# Nanobody substitutions against an Acidobacteriota plasmid stabilization protein

The starting design was a nanobody (VHH) that sat against a mostly helical surface of a plasmid stabilization protein from unclassified Acidobacteriota. All structures and outcomes here came from computation, and none was measured in an experiment.

Target sequence: MTFRVELAKGAEADLEELYLWVVERAPRQGAAWFNGLEQAILSLDRHPERCPLAPESVDPERPVRVLHYGRARHVYRILFSIDNAEPVVYVLHVRRGAREALGSPTFRAGRSSET

Starting nanobody: EVQLVESGGGLVQPGGSLRLSCAASGFTISHFSMSWVRQAPGKGLEWIGRISSSGDTKYNPSLKSLVTISRDNSKNTLYLQMNSLRAEDTATYYCARPPLGSDGDDDDGIKGLVYWGQGTTVTVSS

Folding the sequences together gives this model.
Amino acid sequence: MTFRVELAKGAEADLEELYLWVVERAPRQGAAWFNGLEQAILSLDRHPERCPLAPESVDPERPVRVLHYGRARHVYRILFSIDNAEPVVYVLHVRRGAREALGSPTFRAGRSSET
Amino acid sequence: EVQLVESGGGLVQPGGSLRLSCAASGFTISHFSMSWVRQAPGKGLEWIGRISSSGDTKYNPSLKSLVTISRDNSKNTLYLQMNSLRAEDTATYYCARPPLGSDGDDDDGIKGLVYWGQGTTVTVSS
Repeated sequence: MTFRVELAKGAEADLEELYLWVVERAPRQGAAWFNGLEQAILSLDRHPERCPLAPESVDPERPVRVLHYGRARHVYRILFSIDNAEPVVYVLHVRRGAREALGSPTFRAGRSSET
Repeated sequence: EVQLVESGGGLVQPGGSLRLSCAASGFTISHFSMSWVRQAPGKGLEWIGRISSSGDTKYNPSLKSLVTISRDNSKNTLYLQMNSLRAEDTATYYCARPPLGSDGDDDDGIKGLVYWGQGTTVTVSS
């Protein structure tokens, strides 16, 4: 079964902001990395249930799953839900792991973190 | 690596027609909104139009009657058909795409385009 992959407005904004951030620091490598992130998001069109439930998944009637992209200190969390009836994967957020979640122990980073 | 390669430019007489192509690699064209933009010598960028991931088209109102955007997903290629060409249509023509998810009614046209081709030059002259 192949799912449509749709982005919520928050996830769209996350991607636009992230693109600008990464290419400002490394234009060529950042653009290549970002394309990889987009391909990872698009891979959710098949077997999206392979991704584990996210800690943010508190409503059992609306499971939220997480796909990780990146490595070491630069891991991003793609939060999404699945609607099997459409079928559609609805991408809710794209957030940096551990370093940006100062009030949450759900992060992993290669650099120091604070909770 | 994302690449966009435009082709089909050249010299054309006024009143003529021309079809430009944009070959995409590193991504699947039908997953993204795809745009055509042009730049006349000594002028700024002018958005021509776009085809959304679903296949819906939107055009710059001043060019709407002269251009048609289409794609061939099996060839991963975007097209721009131009008719009734005039001297003011002399420009370098670019294809470009935004980040994933930037679909729909973005009338700014250019601001969100993040991957660009090198362009193909069209000269309309007798």

Residues are numbered sequentially along each chain, not by an antibody scheme. CDR3 supplied most of the interface: Arg97 paired with target Glu38, Pro99 and Leu100 covered largely nonpolar surface, and Val114 and Tyr115 reached target Tyr19 and Ala31. In CDR1, His31 and Phe32 leaned on target Leu42, while framework Val2 met target Asn35. This design served as the first lead.

## L100P

Proline replaced CDR3 Leu100, which nestled among target Leu7, Glu38, Ile41 and Leu42 and hydrogen-bonded to Glu38 through its backbone. The substitution was predicted to be strongly deleterious. No reliable complex emerged, probably because proline lacks both leucine's reach and a backbone NH, and also constrains the loop.

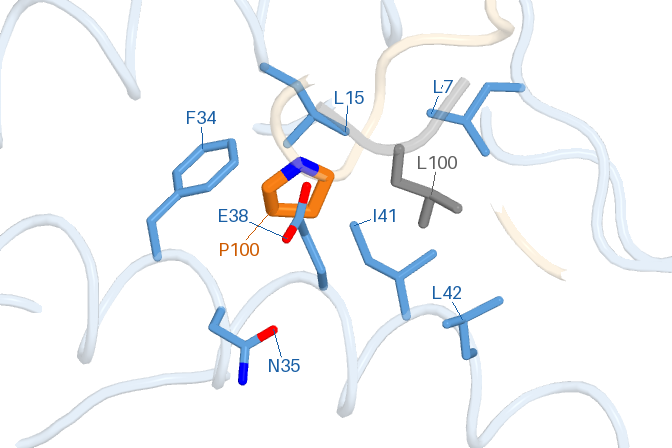
L100P laid onto the earlier pose, with the old side chain gray, the new one orange and target residues, including Leu7, Glu38, Ile41 and Leu42, blue. Only one of the repeated predictions is pictured each time, with dashes for its possible hydrogen bonds; a bond that most other predictions lack is treated as absent in the text.

## R97H

Arg97 in CDR3, the salt-bridge partner of target Glu38, became histidine. Computed binding fell sharply, and the nanobody could not be placed with confidence. Histidine is shorter and mostly uncharged, so it likely could not maintain the ion pair.

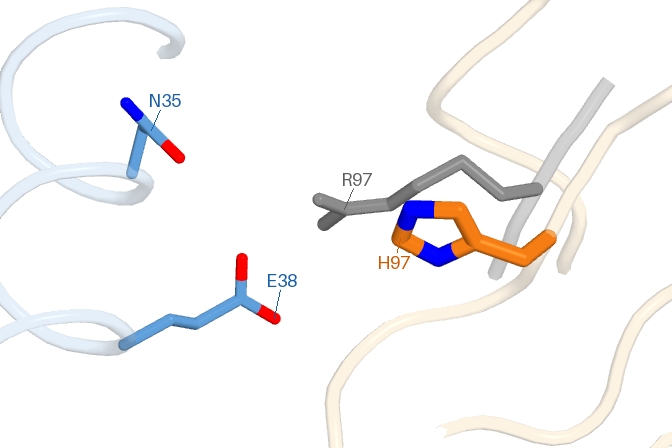
R97H beside target Asn35 and Glu38.

## S102D

Aspartate took the place of CDR3 Ser102, which only grazed target Glu16. By the model, this design was far less likely to bind. Its position was uncertain, but repulsion between the new carboxylate and Glu16 is a plausible cause.

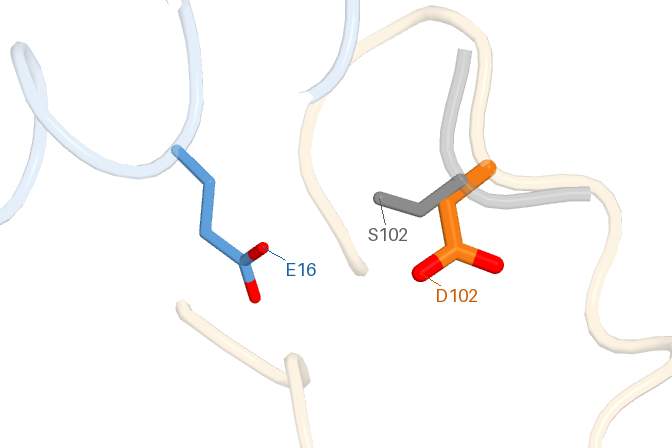
S102D with target Glu16.

## T28S

Thr28 in CDR1, which had no consistent contact with the target, was trimmed to serine. The design was predicted to bind better and became the current lead. Serine made no lasting contact either, so the contacts do not explain the gain.

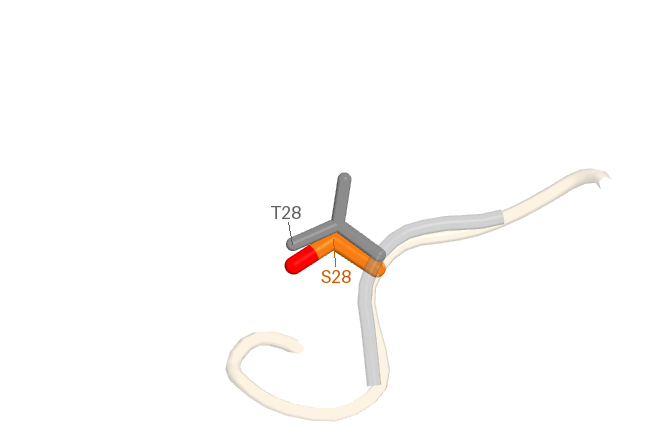
T28S, with no target residue near enough to be drawn.

## V114Y

Tyrosine was substituted for CDR3 Val114, which rested against target Tyr19 and formed a backbone hydrogen bond to it. Computed binding went down, and valine was kept. The tyrosine still touched Tyr19 and added packing and a hydrogen bond with target Glu16, but the backbone bond was absent. The larger ring may have fitted this spot poorly despite its new contacts.

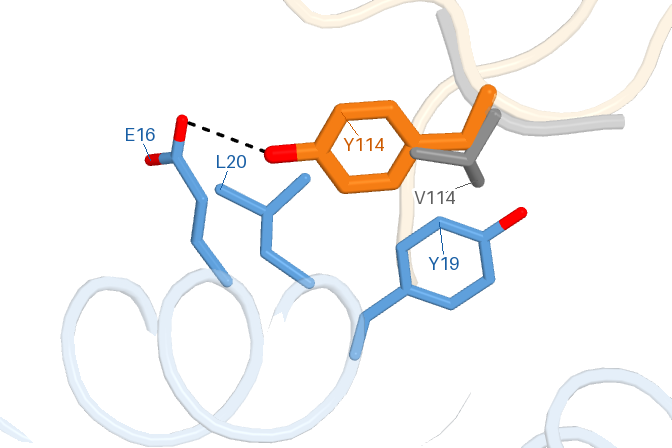
V114Y among target Glu16, Tyr19 and Leu20.

## Y115N

Tyr115 in CDR3, hydrogen-bonded to the backbone of target Ala31, was changed to asparagine. This design was predicted to bind much more weakly than the current lead. It gave no dependable pose; asparagine can form hydrogen bonds, but was probably too short to span the same gap.

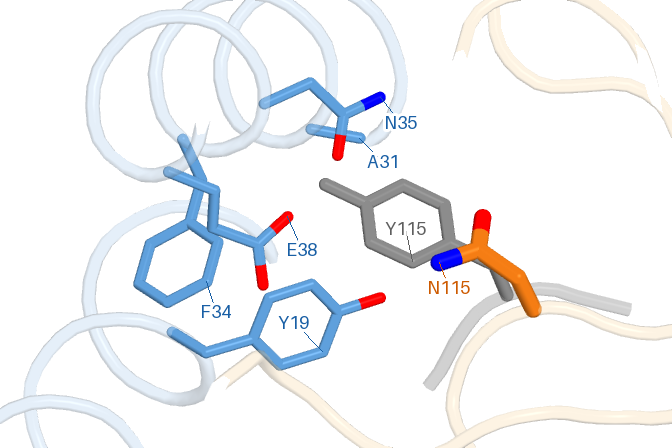
Y115N with target Tyr19, Ala31, Phe34 and their neighbors.

## S102R

Binder Ser102, lying at the fringe of target Glu12 and Glu16 in the current lead, became arginine. The substitution was predicted to be beneficial and was carried forward with T28S. Arg102 formed salt bridges with both glutamates and lay against Glu16, while binder Arg97 gained a hydrogen bond to target Asn35. Pairing with this acidic patch apparently outweighed the nearby positive charge of target Lys9, a reading that also fits the aspartate result.

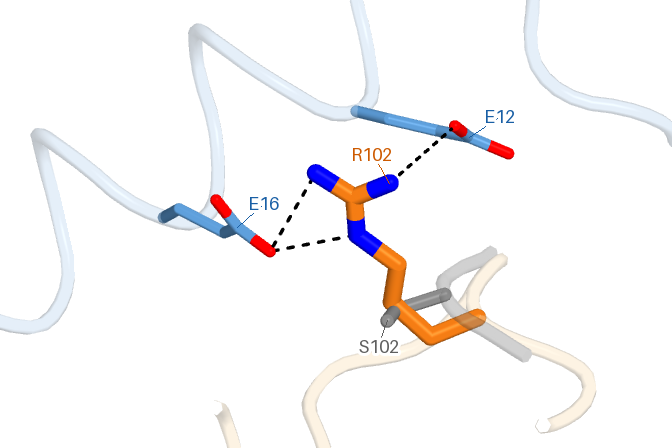
S102R beside target Glu12 and Glu16.

## D106Y

CDR3 Asp106, which formed a salt bridge with target Lys9, was exchanged for tyrosine. The change was predicted to be neutral and was not kept. Tyr106 found no stable partner, and binder Arg102 lost both its bridge to target Glu12 and its unfavorable closeness to Lys9. These effects may have offset one another, or each may have mattered little.

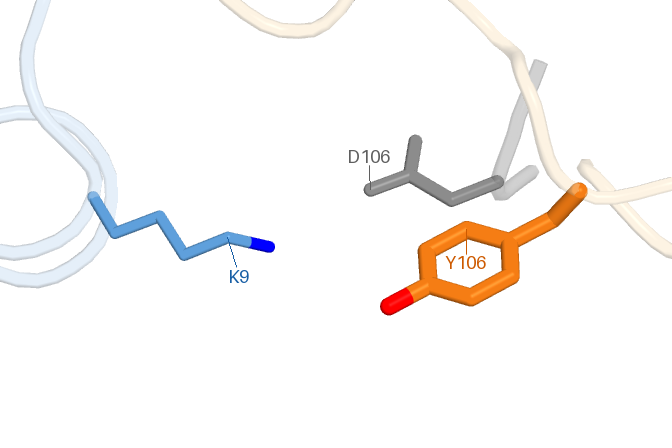
D106Y with target Lys9.

## P99L

Leucine replaced CDR3 Pro99, which sat against target Phe34. Computed binding went up, making this design the current lead. Leu99 kept the Phe34 contact and extended to target Glu16 and Tyr19, and binder Arg102 was no longer close to target Lys9. The longer aliphatic side chain likely filled space that proline had left open, although a freer backbone could also have helped.

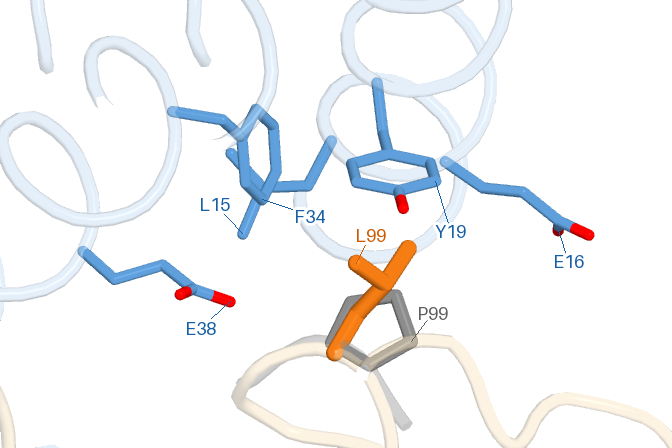
P99L among target Leu15, Glu16, Tyr19, Phe34 and Glu38.

## V114I

Binder Val114, still resting on target Tyr19, was enlarged by one carbon to isoleucine. The design was predicted to bind far worse. Ile114 retained that contact, but binder Tyr115 came away from Tyr19 and binder Arg97 lost its hydrogen bond to target Asn35. As with tyrosine, added bulk seemed unwelcome, though size alone cannot explain why the smaller addition fared so badly.

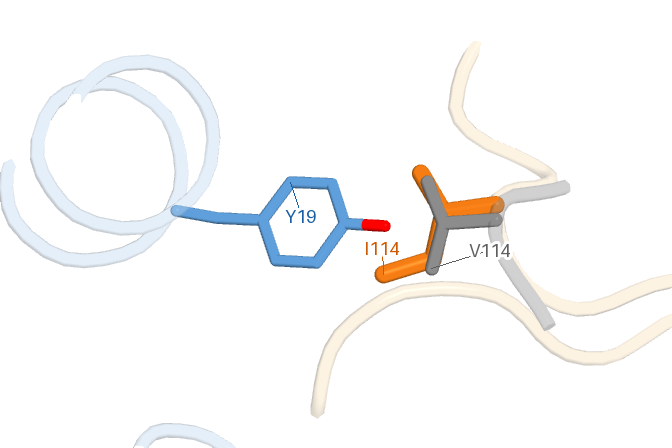
V114I next to target Tyr19.

## L99W

Tryptophan was placed at binder position 99, where leucine touched target Glu16, Tyr19 and Phe34. Predicted binding dropped steeply, so leucine stayed. No trustworthy arrangement of the complex was found, perhaps because the indole was too large for the space between these helical residues.

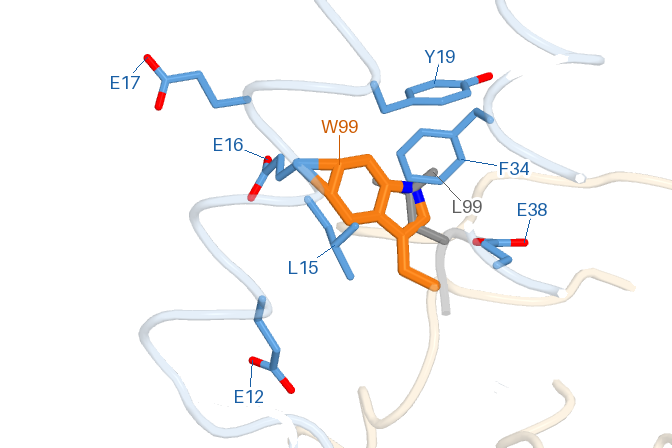
L99W with surrounding target residues, including Glu16, Tyr19 and Phe34.

## Y115I

Isoleucine replaced binder Tyr115, which by now lay against target Tyr19 and Ala31 as well as bonding to the Ala31 backbone. The model rated the substitution highly deleterious. Ile115 merely brushed Tyr19, and three other binder contacts disappeared: Phe32 with target Leu42, Arg97 with target Asn35, and Arg102 with target Glu12. Together with the asparagine result, this suggests that tyrosine's long ring and terminal hydroxyl helped seat the whole nanobody.

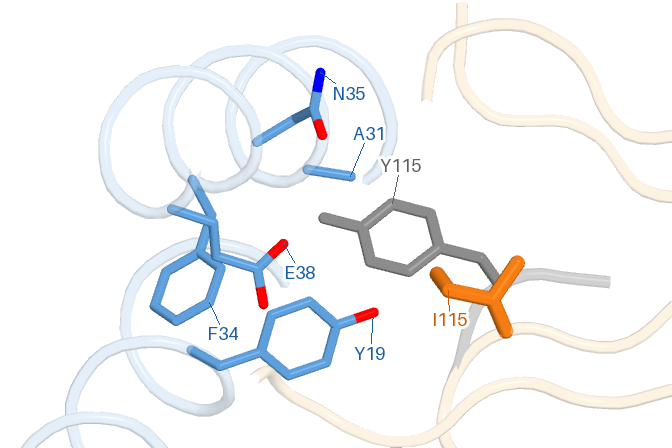
Y115I near target Tyr19, Ala31, Phe34, Asn35 and Glu38.

## G101A

Gly101 in CDR3, in glancing contact with target Leu7 and Glu12, became alanine. The resulting design was much less likely to bind, by the model, and had no well-defined placement. The light contacts do not explain this, but the loop may need glycine's backbone freedom or lack room for a methyl group.

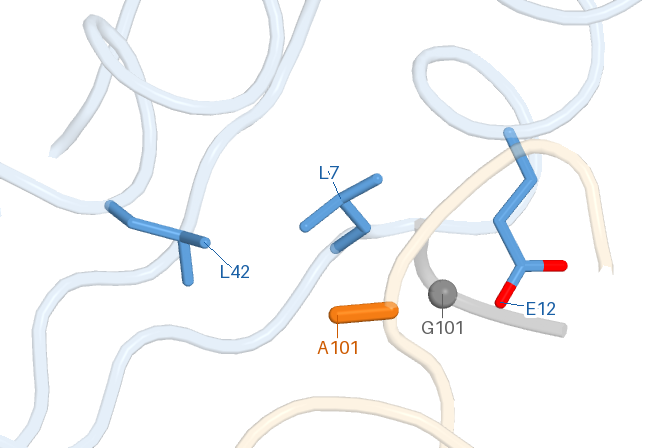
G101A laid onto the earlier pose, with target Leu7, Glu12 and Leu42.

## D56S

Serine replaced Asp56 in CDR2, a residue with no persistent target partner. Computed binding was essentially unchanged, and the current lead stood. Ser56 also stayed out of the interface, which probably explains why removing the charge mattered so little.

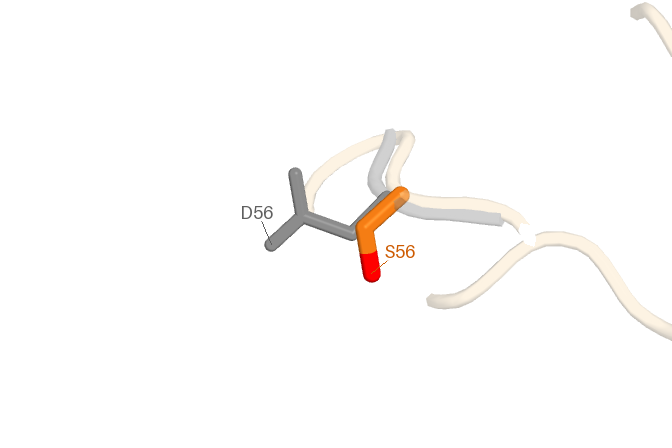
D56S, with no target residue within drawing range.

## L99Y

Binder Leu99, set against target Glu16, Tyr19 and Phe34, was changed to tyrosine. This design was predicted to bind far more weakly. Tyr99 kept those neighbors and added a hydrogen bond to Glu16, yet binder Arg102 lost its bridge to target Glu12 and binder Tyr115 lost contact with Tyr19. As the tryptophan design also suggested, a large aromatic ring here probably crowded the interface.

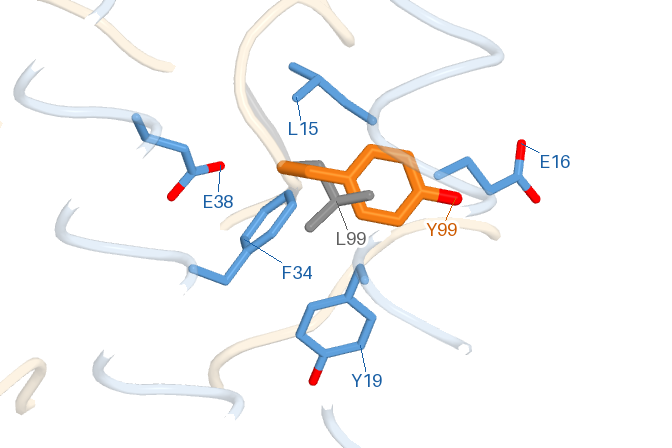
L99Y among target Leu15, Glu16, Tyr19, Phe34 and Glu38.

## The final design and the target's preferences

The best design of the series combined T28S, P99L and S102R. It had a confidently modelled interface and was predicted to bind far better than the start.

Final nanobody: EVQLVESGGGLVQPGGSLRLSCAASGFSISHFSMSWVRQAPGKGLEWIGRISSSGDTKYNPSLKSLVTISRDNSKNTLYLQMNSLRAEDTATYYCARPLLGRDGDDDDGIKGLVYWGQGTTVTVSS

In this complex, binder Arg102 retained its salt bridge with target Glu12, though the earlier one with Glu16 was not evident. The backbone of CDR1 Gly26 joined binder Arg97 in hydrogen bonding to target Asn35.

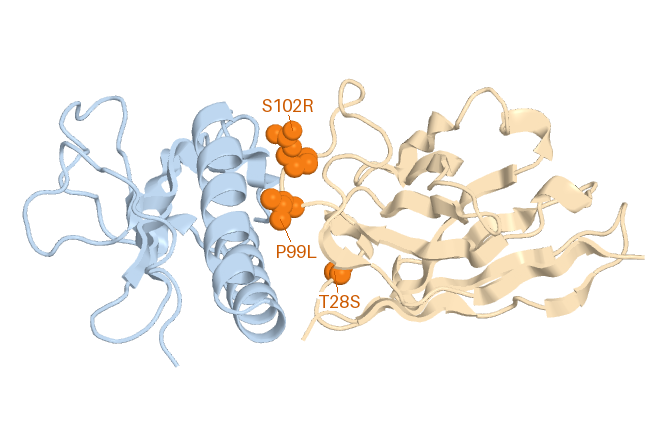
The whole final complex, with the target pale blue, the nanobody pale orange and side chains that differ from the start as orange spheres.

The predictions favored a CDR3 with an aliphatic center flanked by positive charges. Leucine at 99 suited target Tyr19 and Phe34, and leucine at 100 suited target Leu7, Ile41 and Leu42, with CDR1 His31 and Phe32 also covering Leu42. Arginines at 97 and 102 matched target Glu38 and the acidic patch around Glu12. Glycine at 101, a compact valine at 114 and a tyrosine at 115 reaching the target's Ala31 backbone each outperformed the alternatives tried, and serine at 28 helped for reasons that remained unclear.

The predictions disfavored proline at binder position 100, histidine at 97, negative charge at 102, large aromatics at 99, extra bulk at 101 or 114, and shorter side chains at 115. Positions 56 and 106 each tolerated the one substitution tested. An added hydrogen bond was not enough to raise computed binding when it came with a bulky side chain and the loss of existing contacts.